The target is an MGMT family protein from Hyphomicrobiales.

Target sequence: MASEQTERMVRLLAYVARNKATITYGEFAGIVGGMIARGAGQKLTKELAPHCREQGLPPLWALVVNAGTGQSSDPEVTPADLAHCYSFKWKAPQD

Starting nanobody, numbered sequentially along the chain: QVQLVESGGGLVQTGDSLRLSCAASGRTSDILLMGWFRQAPGKERELVAAIELDDGDTYYADFAKGRFTISRDNAKNMLYLRMSSLKPEDTAVYYCAALELRRLRGRYHFTLYWGQGTQVTVSS

A model of the two together, with the target as the first chain:
């Protein structure tokens, strides 16, 4: 069972993906809560990424970018990761 | 720019209801998501509720489910939070927030805006 914080991360980033957009680390941290911007990368790597792999979700962590560069701080993120997020068939959201 | 101004806060008693309002102004046509956050003294700001402005889909934090209702009036650029069955632990400054979708030659990003906050105090 995913924590409430993990569910908020997925819900926010799925919404960002549906809009073919990105969001900054600061904005992500502020909306999800329970972290500061500097800690968001660890939450993405340690919690979101394993969850996405387990659930068959695309690499949502690729959508979180540095405000200054417009790019992910994760050097493993590629344009294909973004394309995967943007082409994924997101189910109608709500329960 | 987007400006958000909250109102409707105040001092109430345990069990009371209260409705917060948020007026959005400025460049509002591409705001796609709005929400309410709160921050109690000494605590981090936390999400209370959010609403997608196009389809009306909502999200509520666990503590808000069943007690709080988020709604909007897009024609007036107003966001509301109706809070019922208020408890002392709901005491906080409540903030309105908005996500604007910005478009630059096929590239999109969200920009987050915050209001100044309105104080809600629930006495026992």
């Amino acid at each position: 069972m995913a924590s409430e914080q993990t569910e908020r991360m997925v819900r926010l980033l799925a919404y960002v993906a549906r809009n073919k957009a990105t969001i900054t680390y600061g904005e992500f941290a502020g909306i999800v809560g329970g972290m500061i911007a500097r800690g968001a990368g660890q939450k993405l790597t340690k919690e979101l990424a394993p969850h996405c792999r387990e659930q068959g979700l695309p690499p949502l962590w690729a959508l979180v970018v540095n405000a200054g560069t417009g790019q992910s701080s994760d050097p493993e993120v590629t344009p294909a990761d973004l394309a995967h997020c943007y082409s994924f068939k997101w189910k109608a959201p709500q329960d | 720019q987007v400006q958000l101004v909250e109102s409707g806060g105040g001092l109430v008693q345990t069990g009371d209801s209260l409705r917060l309002s948020c007026a959005a102004s400025g460049r509002t046509s591409d705001i796609l998501l709005m929400g309410w956050f709160r921050q109690a003294p000494g605590k981090e700001r936390e999400l209370v509720a959010a609403i997608e402005l196009d389809d009306g889909d909502t999200y509520y934090a666990d503590f808000a489910k069943g007690r709080f209702t988020i709604s909007r009036d897009n024609a007036k650029n107003m966001l509301y939070l109706r809070m019922s069955s208020l408890k002392p632990e709901d005491t906080a400054v409540y903030y309105c927030a908005a996500l604007e979708l910005r478009r630059l030659r096929g590239r999109y990003h969200f920009t987050l805006y915050w209001g100044q906050g309105t104080q809600v105090t629930v006495s026992s």

All structures and binding outcomes here are computed predictions, and none has been measured in an experiment.

## Variant 1: L33I/E52D/T58G

L33I/E52D/T58G is expected to weaken binding greatly, so the starting nanobody remains the current lead. In the binder's CDR2, Glu52 lies against target Tyr15 and forms a salt bridge with target Arg18. Aspartate, one carbon shorter, loses the bridge and only grazes Tyr15. Gly58 gives up the backbone hydrogen bond that Thr58 makes to target Arg11, while Ile33 in CDR1 keeps leucine's contact with Tyr15. The CDR2 losses are the likelier cause.

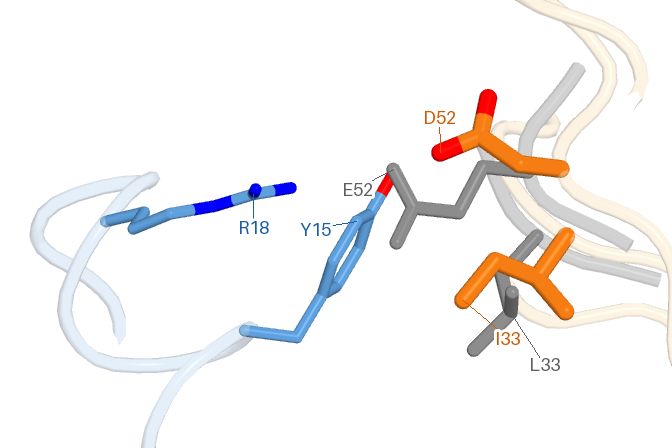
E52D and L33I near target Tyr15 and Arg18, with old side chains in gray, new ones in orange and target residues in blue. Dashes in these pictures mark polar contacts in a single prediction; the text counts only contacts that most of the models share.

## Variant 2: L32N/Y59E/Y108E

With L32N/Y59E/Y108E, binding drops, according to the model. Binder Tyr59 in CDR2 rests against target Arg8 and Arg11 and hydrogen-bonds to target Glu4. Glutamate trades all this for a salt bridge to Arg11, possibly a poor return for a broad ring. Asn32 in CDR1 loses the backbone hydrogen bond to target Tyr15. In CDR3, Glu108 keeps tyrosine's contact with target Ala21 and its backbone pairing with target Thr22.

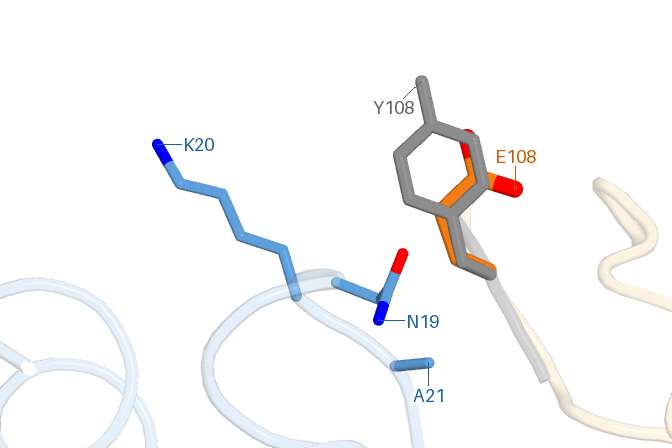
Y108E beside target Asn19, Lys20 and Ala21.

## Variant 3: L32A/D57E/L112I

Carrying L32A/D57E/L112I, the binder is predicted to bind less readily. Lengthening CDR2's Asp57 to glutamate keeps the charge but loses the salt bridge to target Arg11, suggesting that placement matters too. Binder Ala32 no longer hydrogen-bonds to target Tyr15. Ile112 in CDR3 reproduces leucine's contacts with target Glu27 and Ile31, although binder Leu99 slips off Ile31.

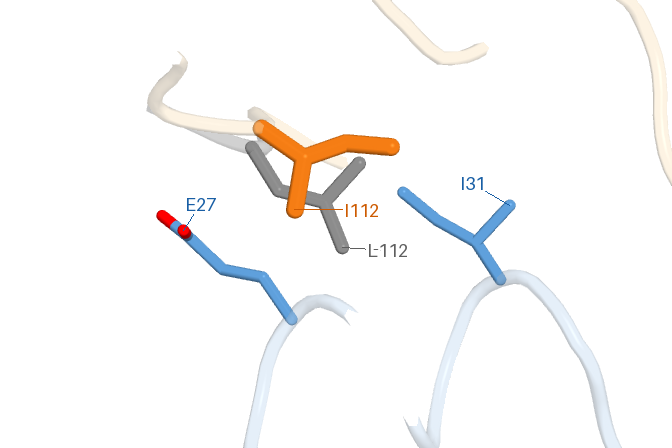
L112I with target Glu27 and Ile31.

## Variant 4: D57E/Y108R/F110Y

The D57E/Y108R/F110Y change sharply decreases predicted affinity. The model cannot place this binder reliably, so the new contacts are unknown. In the current lead, CDR3's Phe110 nestles among target Tyr15, Val16, Asn19 and Ala21, where an added hydroxyl might lack room or a partner. The substitutions at binder positions 57 and 108 could also contribute.

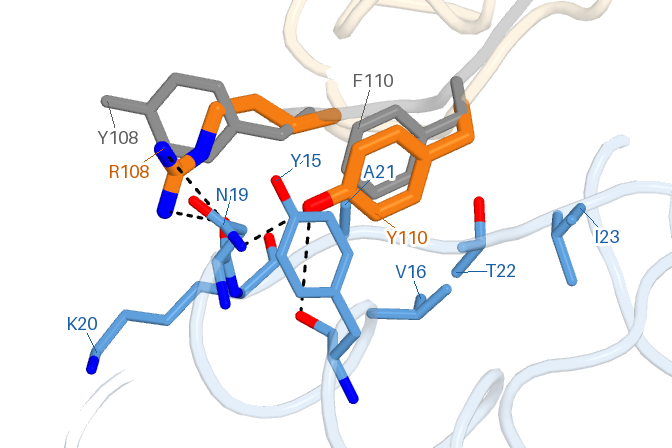
F110Y and Y108R with target Tyr15, Val16 and Asn19 through Ile23.

## Variant 5: L33Y/L99P/F110W

Introducing L33Y/L99P/F110W lowers computed binding greatly, and no dependable complex emerges. Tryptophan may be too large for the site of binder Phe110. Proline replaces Leu99, a CDR3 contact with target Ile31, and could distort the loop, while Tyr33 adds bulk where binder Leu33 meets target Tyr15. These possibilities cannot be separated.

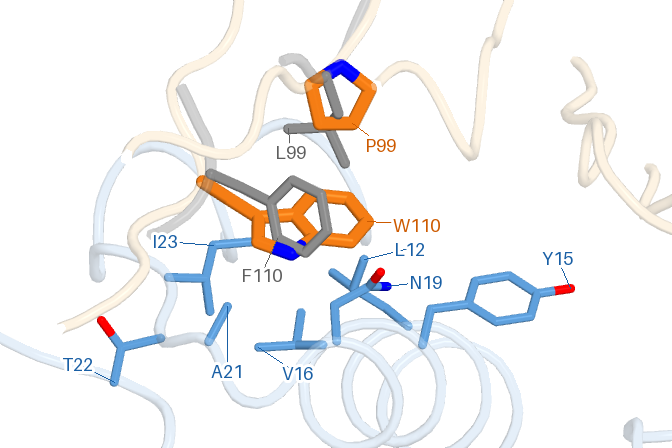
F110W and L99P with target Leu12, Tyr15, Val16, Asn19 and Ala21 through Ile23.

## Variant 6: L33I/Y108R/T111S

L33I/Y108R/T111S is expected to improve binding, and this variant becomes the current lead. Binder Arg108 keeps tyrosine's contacts with target Ala21 and Thr22, adds contact with target Lys20, and hydrogen-bonds to the backbone of target Asn19. A long hydrogen-bond donor seems to suit this loop. Nearby, binder His109 gains contact with Thr22, and binder Phe110 with target Ile23.

Binder Ile33 still touches target Tyr15, and Ser111 in CDR3, like threonine, only brushes target Glu27. Arg108 is the most plausible contributor, though it is not tested alone and did not rescue variant 4.

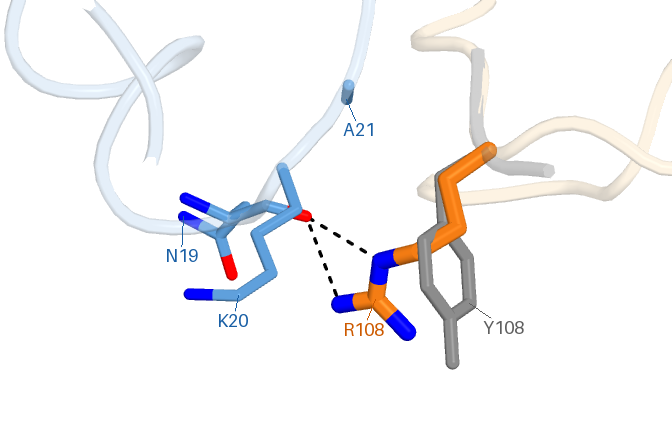
Y108R beside target Asn19, Lys20 and Ala21.

## Variant 7: T58E/F110M

With T58E/F110M, modelled binding drops. Binder Met110 reaches most of phenylalanine's partners but misses target Ile23, and a flexible chain may fill the site less well than a flat ring. Binder Glu58 loses the backbone hydrogen bond to target Arg11 and forms no salt bridge in its place. Binder Tyr59 and Asp62 also lose their hydrogen bonds to target Glu4.

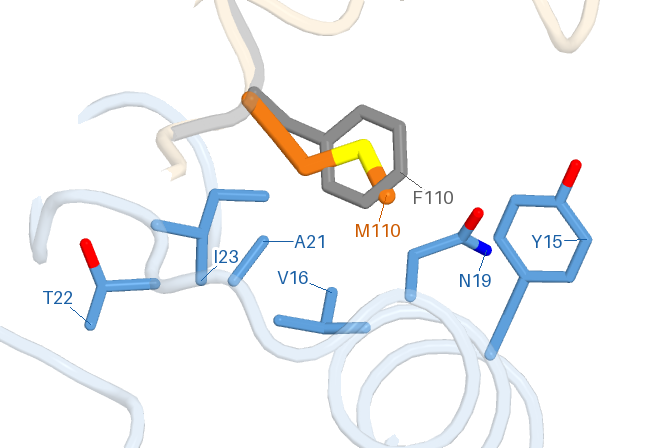
F110M among target Tyr15, Val16, Asn19, Ala21, Thr22 and Ile23.

## Variant 8: E52N/L99F/F110R

Bearing E52N/L99F/F110R, the binder is predicted to bind far less readily, and its position on the target is uncertain. Arginine would put a charge into the largely nonpolar site of binder Phe110. Binder Asn52 cannot form glutamate's salt bridge with target Arg18, and Phe99 may crowd target Ile31. Any of these could be responsible.

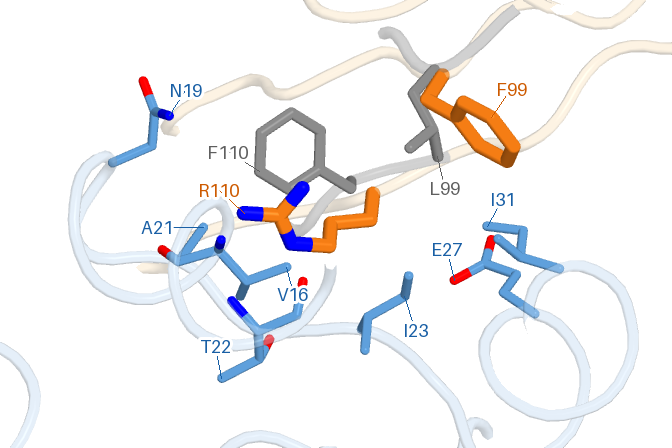
F110R and L99F laid onto the current lead's pose, near target Val16, Asn19, Ile23 and Ile31.

## Variant 9: L32G/D57M

The L32G/D57M change leaves predicted affinity about the same, and the current lead is kept. Binder Gly32 replaces leucine's contact with target Tyr15 by a backbone hydrogen bond. Binder Asp57 is only loosely associated with target Arg11 in this lead, which may explain why methionine, with no lasting contact, costs little. Binder Thr58 and Tyr59 lose hydrogen bonds without an evident penalty.

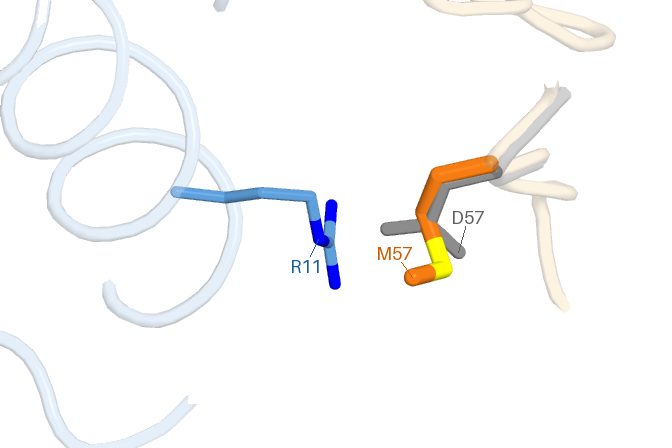
D57M near target Arg11.

## Variant 10: E52Y/R108W

Introducing E52Y/R108W lowers computed binding greatly. Binder Trp108 keeps the contacts with target Ala21 and Thr22, but loses arginine's hydrogen bond to target Asn19 and its contact with Lys20. Binder Tyr52 gives up the salt bridge to target Arg18 and lies against target Arg11 and Tyr15, while binder Thr58 loses its bond to Arg11. Both sites shed polar interactions, so this variant alone cannot assign the cost.

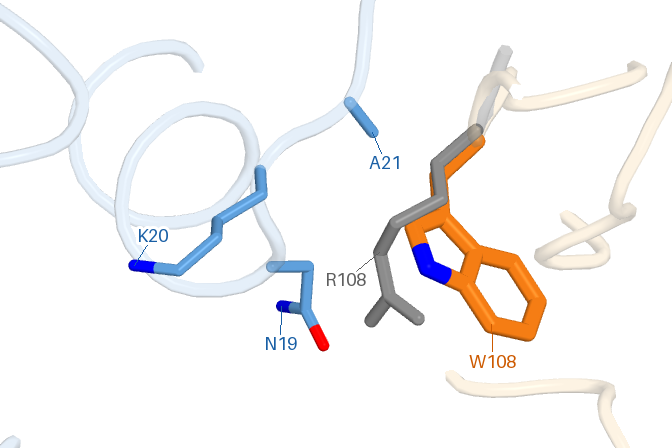
R108W beside target Asn19, Lys20 and Ala21.

## Variant 11: L32G/E52Y

L32G/E52Y is expected to improve binding, and both substitutions join the current lead. Binder Tyr52 again exchanges the Arg18 salt bridge for contact with target Arg11 and Tyr15, but now also hydrogen-bonds to the backbone of target Leu12. Binder Gly32 hardly reaches Tyr15, and Ile33 moves from Tyr15 to target Ile31. In the framework, Phe37 and Leu47 gain contacts with target Gly30 and Gly33.

Removing the leucine may let the tyrosine settle against the target helix. The contrast with variant 10 suggests that Tyr52 needs Gly32, Arg108 or both.

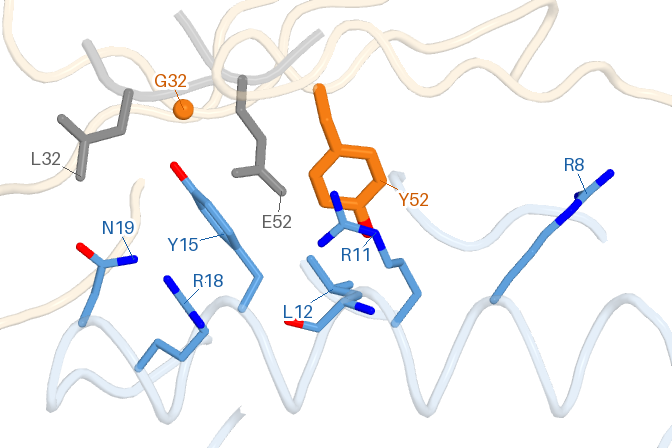
E52Y and L32G with target Arg8, Arg11, Leu12, Tyr15, Arg18 and Asn19.

## Variant 12: Y52E/D57I

With Y52E/D57I, binding falls in the model. Binder Glu52 recovers the salt bridge to target Arg18 but loses tyrosine's hold on target Arg11 and Leu12, and the new contacts of binder Ile33, Phe37 and Leu47 disappear. Binder Asp57 bridges to Arg11 in the current lead, whereas uncharged isoleucine touches target Pro93 instead. Both losses probably count.

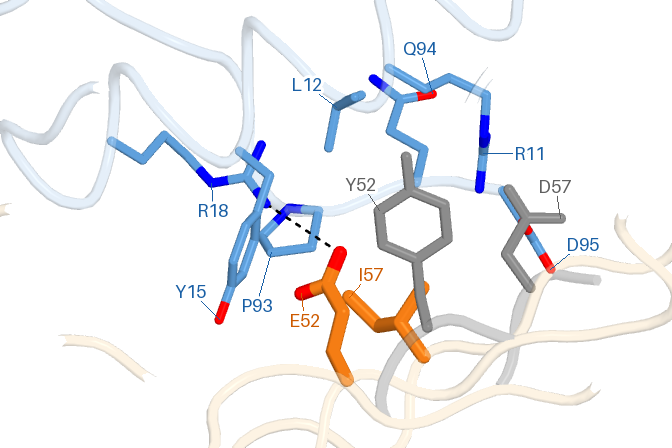
Y52E and D57I with target Arg11, Leu12, Tyr15, Arg18 and Pro93.

## Variant 13: Y52G/Y59F/L112F

Carrying Y52G/Y59F/L112F, the binder is predicted to bind far less readily. Binder Gly52 has no side chain to replace tyrosine's contacts. Binder Phe59 keeps touching target Arg8 and Ile31 and adds Arg11 and Leu12, but lacks the hydroxyl that bonds to the Ile31 backbone. Binder Phe112 preserves leucine's contacts with target Glu27 and Ile31, so the CDR2 substitutions look more costly.

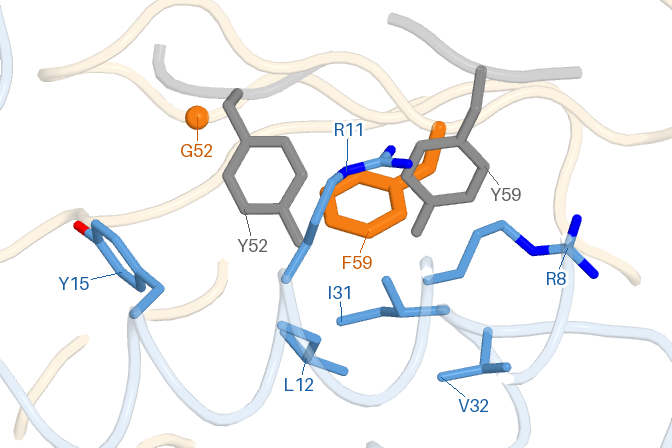
Y59F and Y52G with target Arg8, Arg11, Leu12, Tyr15, Ile31 and Val32.

## Variant 14: Y52A/D54G

The Y52A/D54G change decreases predicted affinity. Binder Ala52 is too short to do more than skim target Tyr15, and Gly54 removes a CDR2 salt bridge to target Arg11. Backbone hydrogen bonds return at binder Gly32 and Thr58, but apparently do not make up for the missing ring and charge.

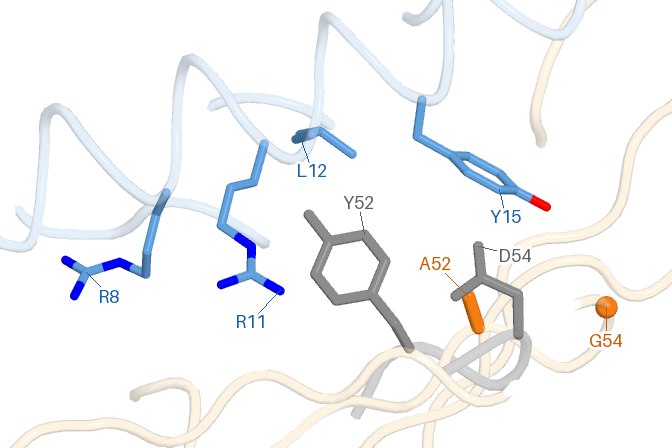
Y52A and D54G with target Arg8, Arg11, Leu12 and Tyr15.

## Variant 15: Y52E/H109R

Introducing Y52E/H109R lowers computed binding and shifts the binder's pose. In CDR3, His109 lies along target Thr22, Ile23 and Thr24, hydrogen-bonding to Thr22 and Glu27. The longer arginine abandons these for a bond to the backbone of target Ala67, suggesting that the compact histidine fits better. Binder Glu52 again swaps tyrosine's contacts with target Arg11 and Leu12 for the Arg18 bridge, and may share the cost.

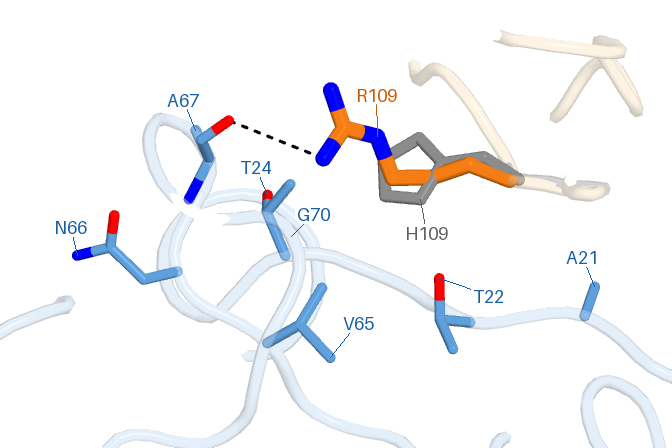
H109R with target Ala21, Thr22, Thr24, Val65, Ala67 and Gly70.

## Variant 16: D54N/D57G

D54N/D57G is expected to weaken binding. Both binder aspartates form salt bridges with target Arg11, and neither replacement does. Asparagine is nearly the same shape as aspartate but neutral, which points to charge as the useful feature. The binder's framework Tyr60 also loses a backbone hydrogen bond to target Arg8.

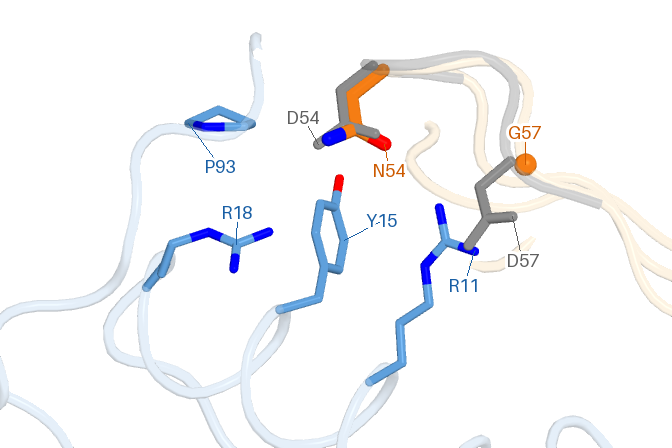
D54N and D57G with target Arg11, Tyr15, Arg18 and Pro93.

## Variant 17: D54Q/D55Y/S111K

With D54Q/D55Y/S111K, predicted binding drops. The CDR2 salt bridges from Asp54 and Asp55 to target Arg11 vanish: Gln54 only grazes target Tyr15, and Tyr55 leans on target Pro93. Binder Tyr52 also loses its hydrogen bond to target Leu12. Binder Lys111, like serine, makes little contact with target Glu27 despite its opposite charge, so the lost acids are the likelier explanation.

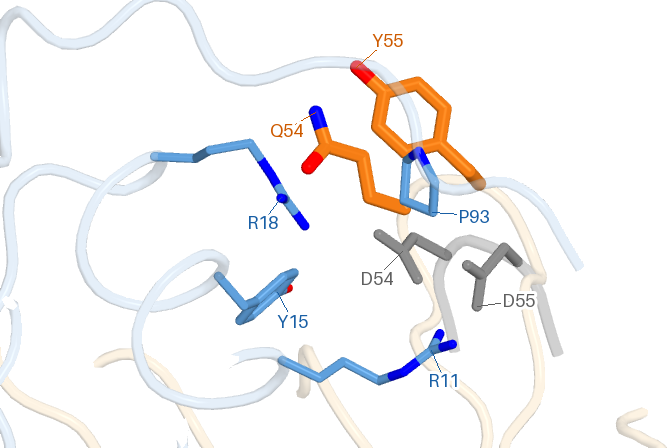
D55Y and D54Q with target Arg11, Tyr15, Arg18 and Pro93.

## What the target favors

The best design overall is variant 11, which carries L32G/L33I/E52Y/Y108R/T111S. It is predicted to bind far better than the starting nanobody, with a confidently modelled interface.

Final sequence: QVQLVESGGGLVQTGDSLRLSCAASGRTSDIGIMGWFRQAPGKERELVAAIYLDDGDTYYADFAKGRFTISRDNAKNMLYLRMSSLKPEDTAVYYCAALELRRLRGRRHFSLYWGQGTQVTVSS

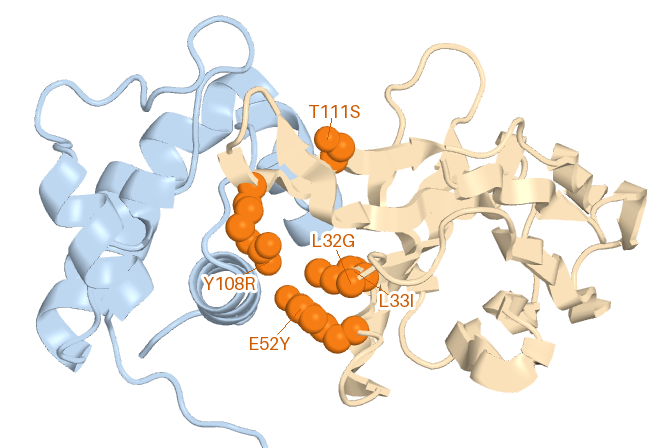
The final complex, with the target in pale blue, the binder in pale orange and side chains that differ from the start as orange spheres.

Along the target helix bearing Arg8, Arg11, Leu12 and Tyr15, the predictions favor aromatic rings and short acids in CDR2. Binder Tyr52, accompanied by Gly32, covers Arg11 and Tyr15 and bonds to the Leu12 backbone. Binder Tyr59 links target Arg8 and Ile31, while Asp54, Asp55 and Asp57 gather around Arg11.

At the target loop from Asn19 to Thr24, they favor a long donor at binder position 108, histidine at 109 and phenylalanine at 110, all held by backbone hydrogen bonds to target Thr22. Nonpolar binder residues Ile33, Phe37 and Leu112 cover target Ile31.

Because the substitutions come in groups, individual preferences remain inferences. With that caution, the predictions argue against shrinking binder Tyr52, removing the hydroxyl of Tyr59, neutralizing aspartates that engage target Arg11, or replacing Arg108 or His109. They argue especially against larger, polar or charged side chains in place of Phe110.